The target is a CopY family transcriptional regulator from unclassified Acidobacteriota, possibly just one domain of it.

Target sequence: MLTGLWGARWRRAGDPLDGTLGSLERAVMAVVWEQPEVTVRDVHARLTRSVAYTTVMTTLDRLYKKGLVQRTRIGRAFVYSAAQTREELEAAVAGGVLRGLLTNGSGAALPILSNLVEAVGRQDGAVDLLNELEKIVRDKRERMERERKDPS

Starting nanobody, numbered sequentially along the chain: QVQLVESGGGVVQAGGSLRLSCAASGSTSGIYLMAWYRQAPGNVRRLVAAINTIINKINYEDSVRGRFTISRDNAENTVSLQMNSLKPEDTAIYYCNVRFDDRETDDVSDSWGQGTQVTVSS

Backbone model:
Amino acid sequence: MLTGLWGARWRRAGDPLDGTLGSLERAVMAVVWEQPEVTVRDVHARLTRSVAYTTVMTTLDRLYKKGLVQRTRIGRAFVYSAAQTREELEAAVAGGVLRGLLTNGSGAALPILSNLVEAVGRQDGAVDLLNELEKIVRDKRERMERERKDPS
Amino acid sequence: QVQLVESGGGVVQAGGSLRLSCAASGSTSGIYLMAWYRQAPGNVRRLVAAINTIINKINYEDSVRGRFTISRDNAENTVSLQMNSLKPEDTAIYYCNVRFDDRETDDVSDSWGQGTQVTVSS
Repeated sequence: MLTGLWGARWRRAGDPLDGTLGSLERAVMAVVWEQPEVTVRDVHARLTRSVAYTTVMTTLDRLYKKGLVQRTRIGRAFVYSAAQTREELEAAVAGGVLRGLLTNGSGAALPILSNLVEAVGRQDGAVDLLNELEKIVRDKRERMERERKDPS
Repeated sequence: QVQLVESGGGVVQAGGSLRLSCAASGSTSGIYLMAWYRQAPGNVRRLVAAINTIINKINYEDSVRGRFTISRDNAENTVSLQMNSLKPEDTAIYYCNVRFDDRETDDVSDSWGQGTQVTVSS
């Protein structure tokens, strides 16, 4: 039973963006993902927690500076949209966590990878997903071989 | 407050390679962007390459695409720029830049390195 620190981190809260985005940033992104385009007023009206309009405005500005939303000026207001889907962002964040775990020098890379493969094998459509994983690994190895032979 | 130490600059013949490195220290947990800029004499400082560390997206200036590679090392507190097939036009002072959530100001901020000279002789 894997109940260590990294296991607790993986099962905590169930929000994969926790630790990367603050609580309000996550709430604002949830609203942004629900509509193609939103204004500060749209987001403020839809948040379930009581925050000031200016707090929503500064949160959207920070998300824009971080590259998580895009904006266009229409009249006197900005209209915001997500730079990536929720799924794309969650995958990117998960990839960063995995990279940190695999590269921290602990020697735990093989057990982590083995547990990942086992988890994939427990899903519906597991064989197709495992085939995709094999392709990803093969493509990466081939690129590394080309770079080693021709490092230019 | 994030502090940056650059290394790896120097003089190289056209067609050669250099690897620049930038180590970040201090309050590094909030870093969301790591980048290299360059400034040739008489010109403005321009972006060369950047990694958004939240979404893991890499962007390059068109003139360096395919020749330069930006990467983070295992600790993720160091960003490197591998520069291959160097041209005299790549001669510039290269600056490391990071952007981060600044706990002190409750806003986003950036830090710059001192710059390292890259000179490509024909």

All structures and binding effects here are computed, not measured.

The first candidate combines Y32->L, N52->S, D107->E and V108->N. What these mutations do, basically, is sharply reduce predicted binding. In the starting binder, Y32 in CDR1 rests against the target's K65 and K66, and N52 in CDR2 hydrogen-bonds to the K66 backbone. In CDR3, D107 forms a salt bridge with K65 while V108 leans on it. The candidate has no reliable pose, and the blame can't be assigned to any one mutation.

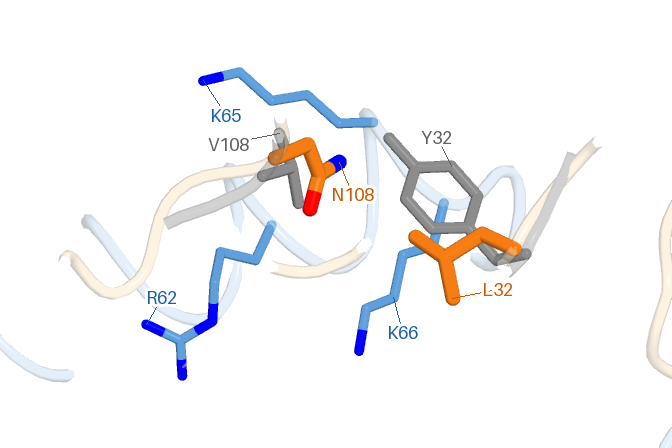
Y32->L and V108->N overlaid on the earlier pose near R62, K65 and K66, with old side chains gray, new ones orange and target residues blue. These views use one predicted model apiece and draw its polar contacts as dashes; the text follows the consensus of the predictions, so the two can differ.

Next come Y32->D, D101->Q, D107->E and V108->Y. What they produce is much weaker predicted binding, again without a trustworthy pose. The binder's D101, in CDR3, normally pairs with the target's K66, despite the like-charged E25 nearby. Glutamine gives up that charge, though the accompanying mutations obscure its share of the damage.

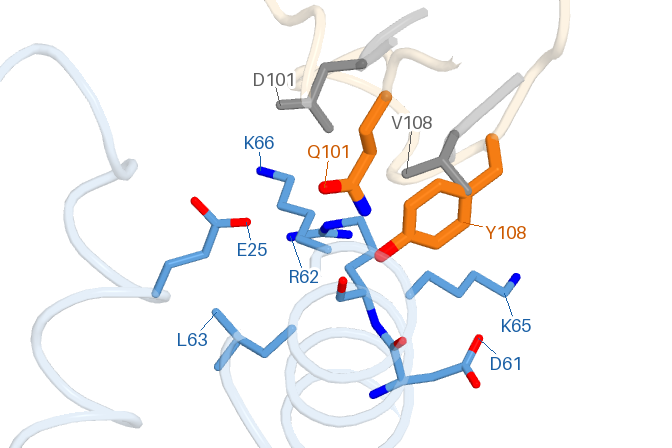
D101->Q and V108->Y overlaid on the earlier pose near target E25, R62, K65 and K66.

Benchmarked against the starting binder, the I55->L candidate ranks higher for predicted binding. This CDR2 isoleucine lies against the target's Q84, and leucine keeps that contact while also reaching L68. The two are the same size, but leucine branches farther from the backbone, which may suit this hydrophobic neighbor better. The candidate becomes the parent sequence, the one that further mutations build on.

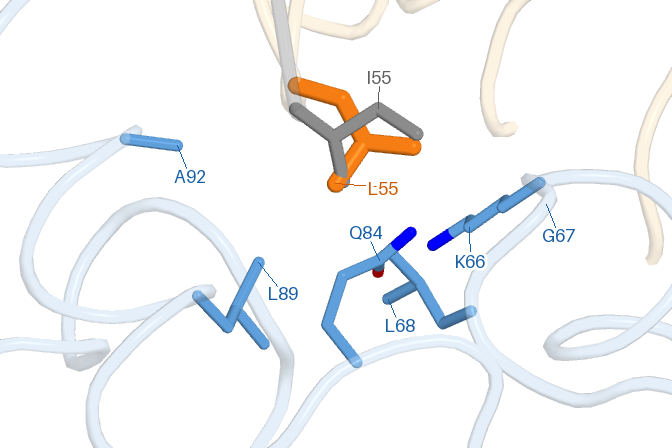
I55->L beside target L68 and Q84.

The binder is changed by N52->L. What follows for predicted binding is little net effect. Leucine can't make asparagine's hydrogen bond to the target's K66 backbone and only grazes K65, K66 and G67. Elsewhere, the binder's I54 gains contact with target L68, but N56 loses its hydrogen bond to A92, D101 its salt bridge to R62, and V108 its contact with K65. The N52 hydrogen bond looks dispensable, but the parent sequence stays.

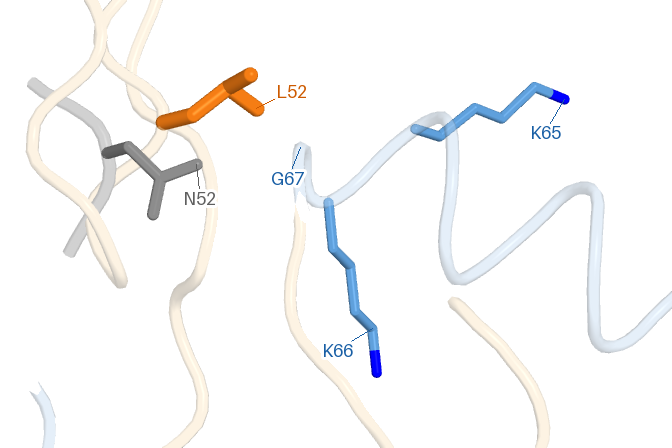
N52->L beside target K65, K66 and G67.

For L55->G, the prediction is strongly unfavorable. Glycine removes the side chain that sits against the target's L68 and Q84, and no convincing pose emerges. The lost packing is a likely cause, perhaps along with a floppier CDR2.

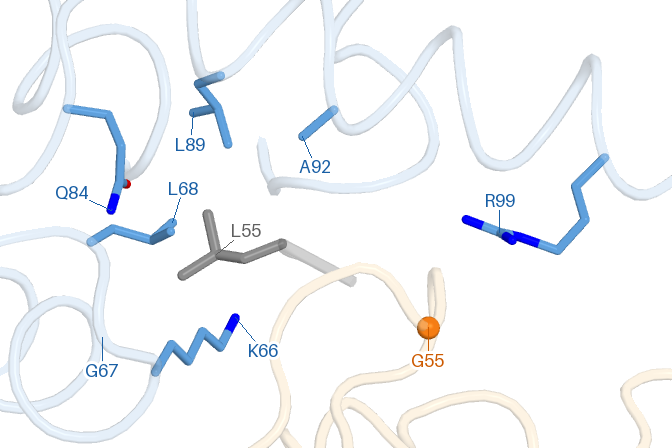
L55->G overlaid on the earlier pose near target L68, Q84, L89 and A92.

What D101->N does is cut predicted binding drastically. In the parent sequence, this aspartate forms salt bridges with the target's R62 and K66. Asparagine has nearly the same shape but no charge, and the model can't place the candidate with confidence. Attraction to those basic residues seems to outweigh any repulsion from the target's E25.

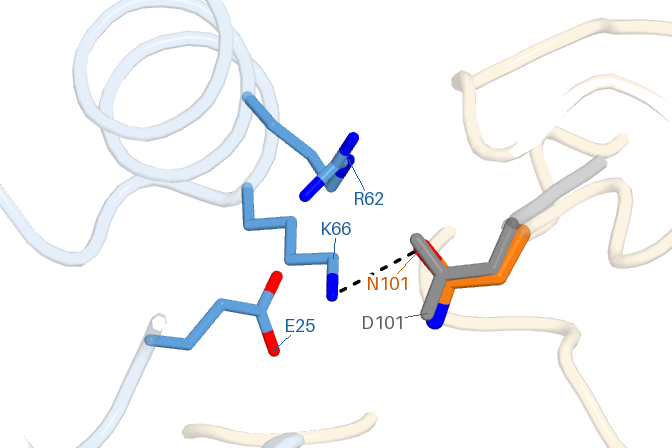
D101->N near target E25, R62 and K66.

Together, S29->D, N56->G, D101->G and D107->E produce far weaker predicted binding and no dependable pose. The binder's S29, in CDR1, has no lasting contact to lose. The glycines, however, remove both the hydrogen bond from N56 in CDR2 to the target's A92 backbone and the D101 salt bridges. The latter loss might be enough by itself, but this candidate doesn't separate the effects.

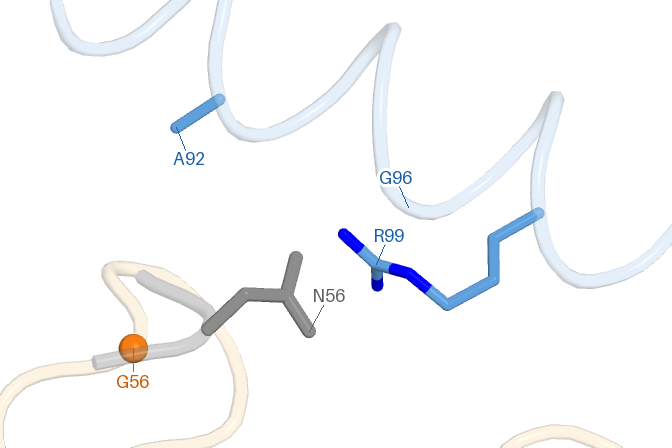
N56->G near target A92, G96 and R99.

Benchmarked against the parent sequence, D101->S ranks far lower for predicted binding, with its pose unresolved. Serine is polar, but it is short and can't form salt bridges with the target's R62 and K66. Two different neutral replacements, each tested alone, now suggest that the charge matters.

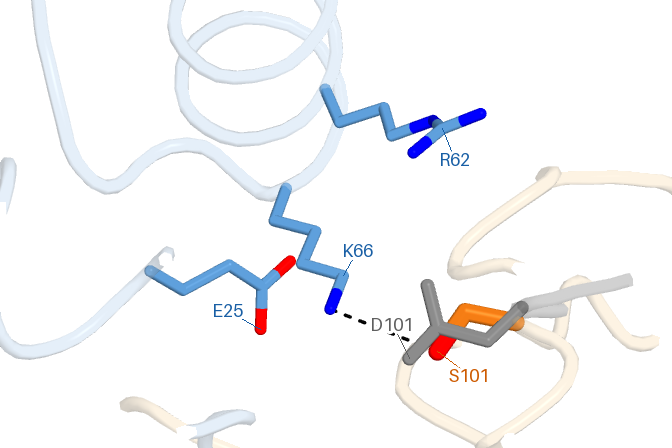
D101->S near target E25, R62 and K66.

The binder is changed by D107->E alone, and predicted binding stays about the same. The aspartate bridges to the target's K65 but also sits near the negative D61, while the longer glutamate holds no stable contact. Meanwhile, the binder's V108 shifts from K65 to R62, and D101 settles against K66. Lost attraction and relieved repulsion may roughly cancel. The mutation isn't kept, but it probably doesn't explain the earlier setbacks that included it.

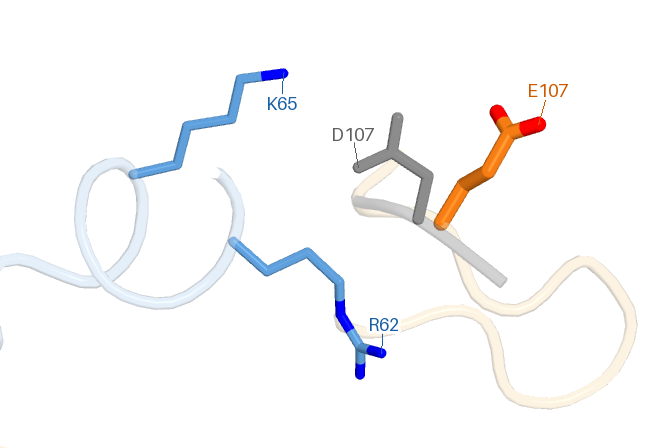
D107->E near target R62 and K65.

On its own, N56->G is predicted to be unfavorable. The hydrogen bond to the target's A92 backbone goes with the side chain, and the pose becomes uncertain. The drop is clear, though smaller than for the D101 mutations, suggesting that N56 helps position CDR2 in this parent sequence.

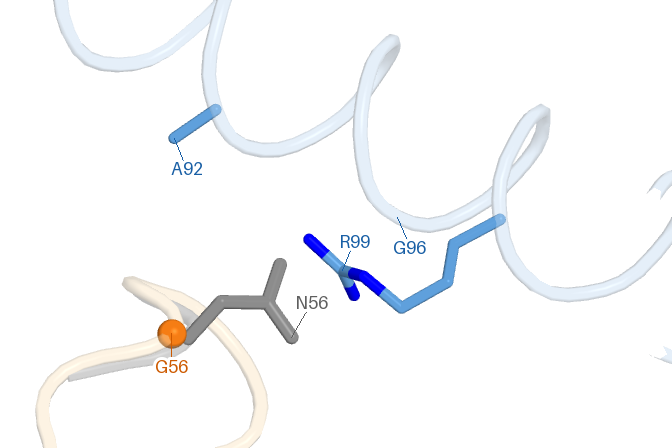
N56->G beside target A92, G96 and R99.

What Y32->N, I54->V, L55->Y and D107->E do together is greatly reduce predicted binding, leaving no credible pose. Asparagine offers less surface than Y32 to the target's K65 and K66, and valine shortens I54, the CDR2 residue that touches T20 and K66. Tyrosine puts a bulky ring where L55 meets L68 and Q84. Any of these could contribute.

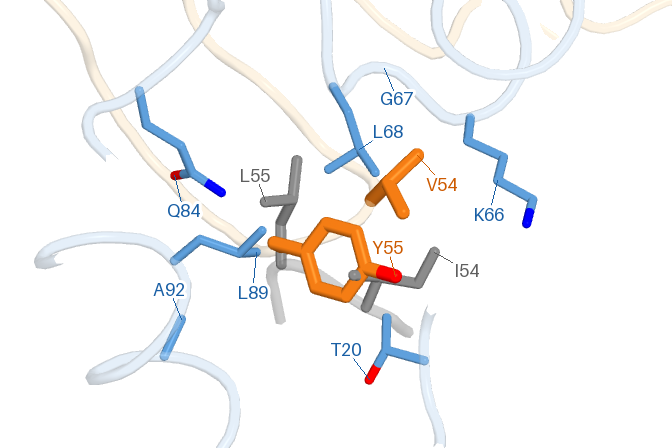
L55->Y and I54->V near target T20, K66, L68 and Q84.

What R99->N in the binder's CDR3 produces is tighter predicted binding. Neither arginine nor asparagine keeps a contact with the target, so contacts don't explain the gain. Dropping a positive charge might help against a lysine- and arginine-rich surface, or the loop may simply sit differently. This candidate becomes the parent sequence.

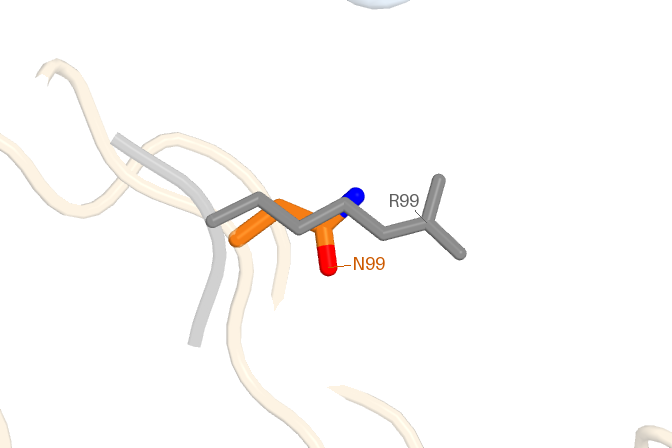
The binder's R99->N, with no target residue close enough to draw.

Benchmarked against that parent sequence, a candidate with G30->R, N52->L, L55->M and V108->L ranks higher for predicted binding. R30 in CDR1 just brushes the target's G19 and T20, where glycine made no consistent contact. L52 trades the backbone hydrogen bond for packing against K66. The flexible M55 keeps Q84 and exchanges L68 for L89 and A92, while L108 spans both R62 and K65, where valine touched only R62.

Elsewhere, the binder's Y32 regains K65, I54 picks up L68, and framework residue E76 restores a salt bridge to the target's R99. Broader nonpolar packing is a plausible explanation, but no single mutation can take the credit, and N52->L was about neutral earlier. All four are carried forward.

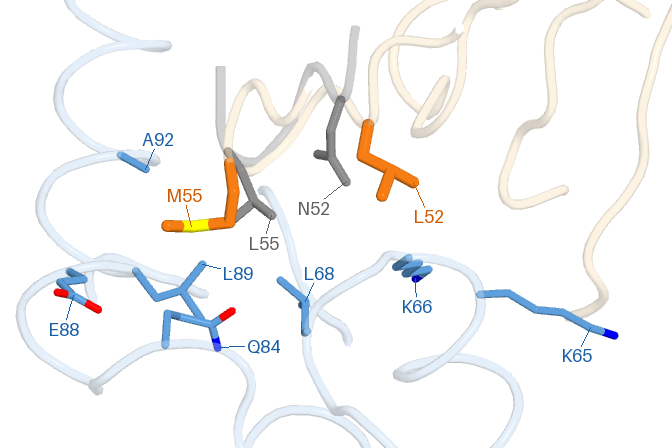
L55->M and N52->L among target K66, Q84, L89 and A92.

The binder is changed by D106->Y in CDR3. What follows is essentially no change in predicted binding. Aspartate only skims the target's R62, whereas tyrosine lies against T58 and R62, hydrogen-bonds to T59 and makes a backbone hydrogen bond with R62. The extra contacts bring no evident gain, possibly because a negative charge near R62 is lost. The parent sequence stays.

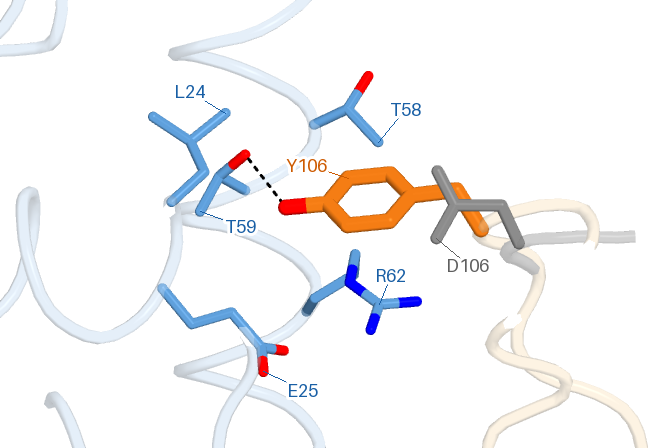
D106->Y beside target T58, T59 and R62.

For R30->Y, Y32->K, L52->M and D106->E, the prediction is strongly unfavorable, and the binder adopts a different pose. Y30 and E106 lose their predecessors' light contacts, while M52 still rests on the target's K66. K32 touches T20 instead of K65 and K66. Those lysines may repel it, though that mutation isn't tested alone.

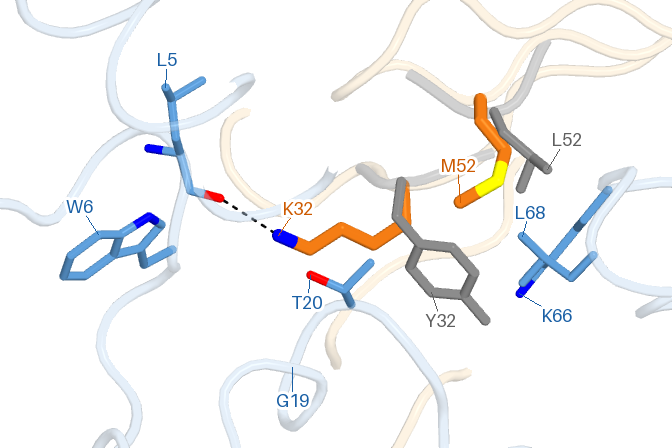
L52->M and Y32->K near target T20, K66 and L68, with the old binder overlaid on the new pose.

The best design overall carries G30->R, N52->L, I55->M, R99->N and V108->L. Its predicted binding is far better than the starting binder's, and its modelled interface is moderately confident.

Final sequence: QVQLVESGGGVVQAGGSLRLSCAASGSTSRIYLMAWYRQAPGNVRRLVAAILTIMNKINYEDSVRGRFTISRDNAENTVSLQMNSLKPEDTAIYYCNVNFDDRETDDLSDSWGQGTQVTVSS

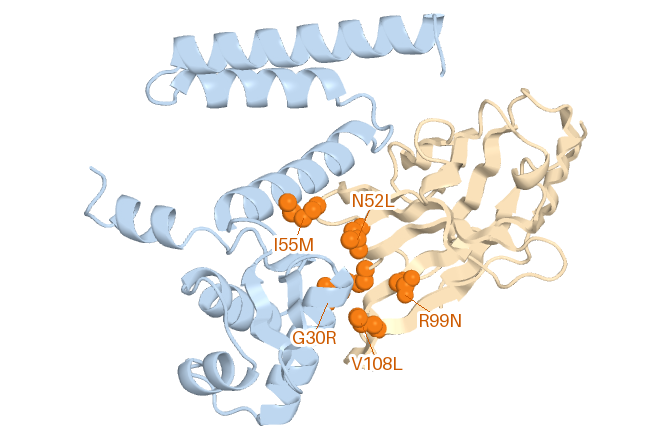
The final complex, with the target pale blue, the binder pale orange and side chains that differ from the start as orange spheres.

So what does this target want? The predictions favor an aspartate at binder position 101, paired with the target's R62 and K66. Around it, they favor side chains that pack along the hydrocarbon stems of R62, K65 and K66: Y32, L52, I54 and L108 in the best design. Position 55 suits leucine or methionine, reaching the nonpolar residues near target Q84. In the framework, E76 pairs with the target's R99 and N74 touches T103, though neither is tested by mutation.

The predictions argue against neutralizing D101 or putting glycine at 55 or 56, and they prefer asparagine to arginine at binder position 99. Replacing Y32 looks risky, although it only ever changes alongside other residues. Positions 106 and 107 appear more forgiving, and extra contacts there need not improve predicted binding.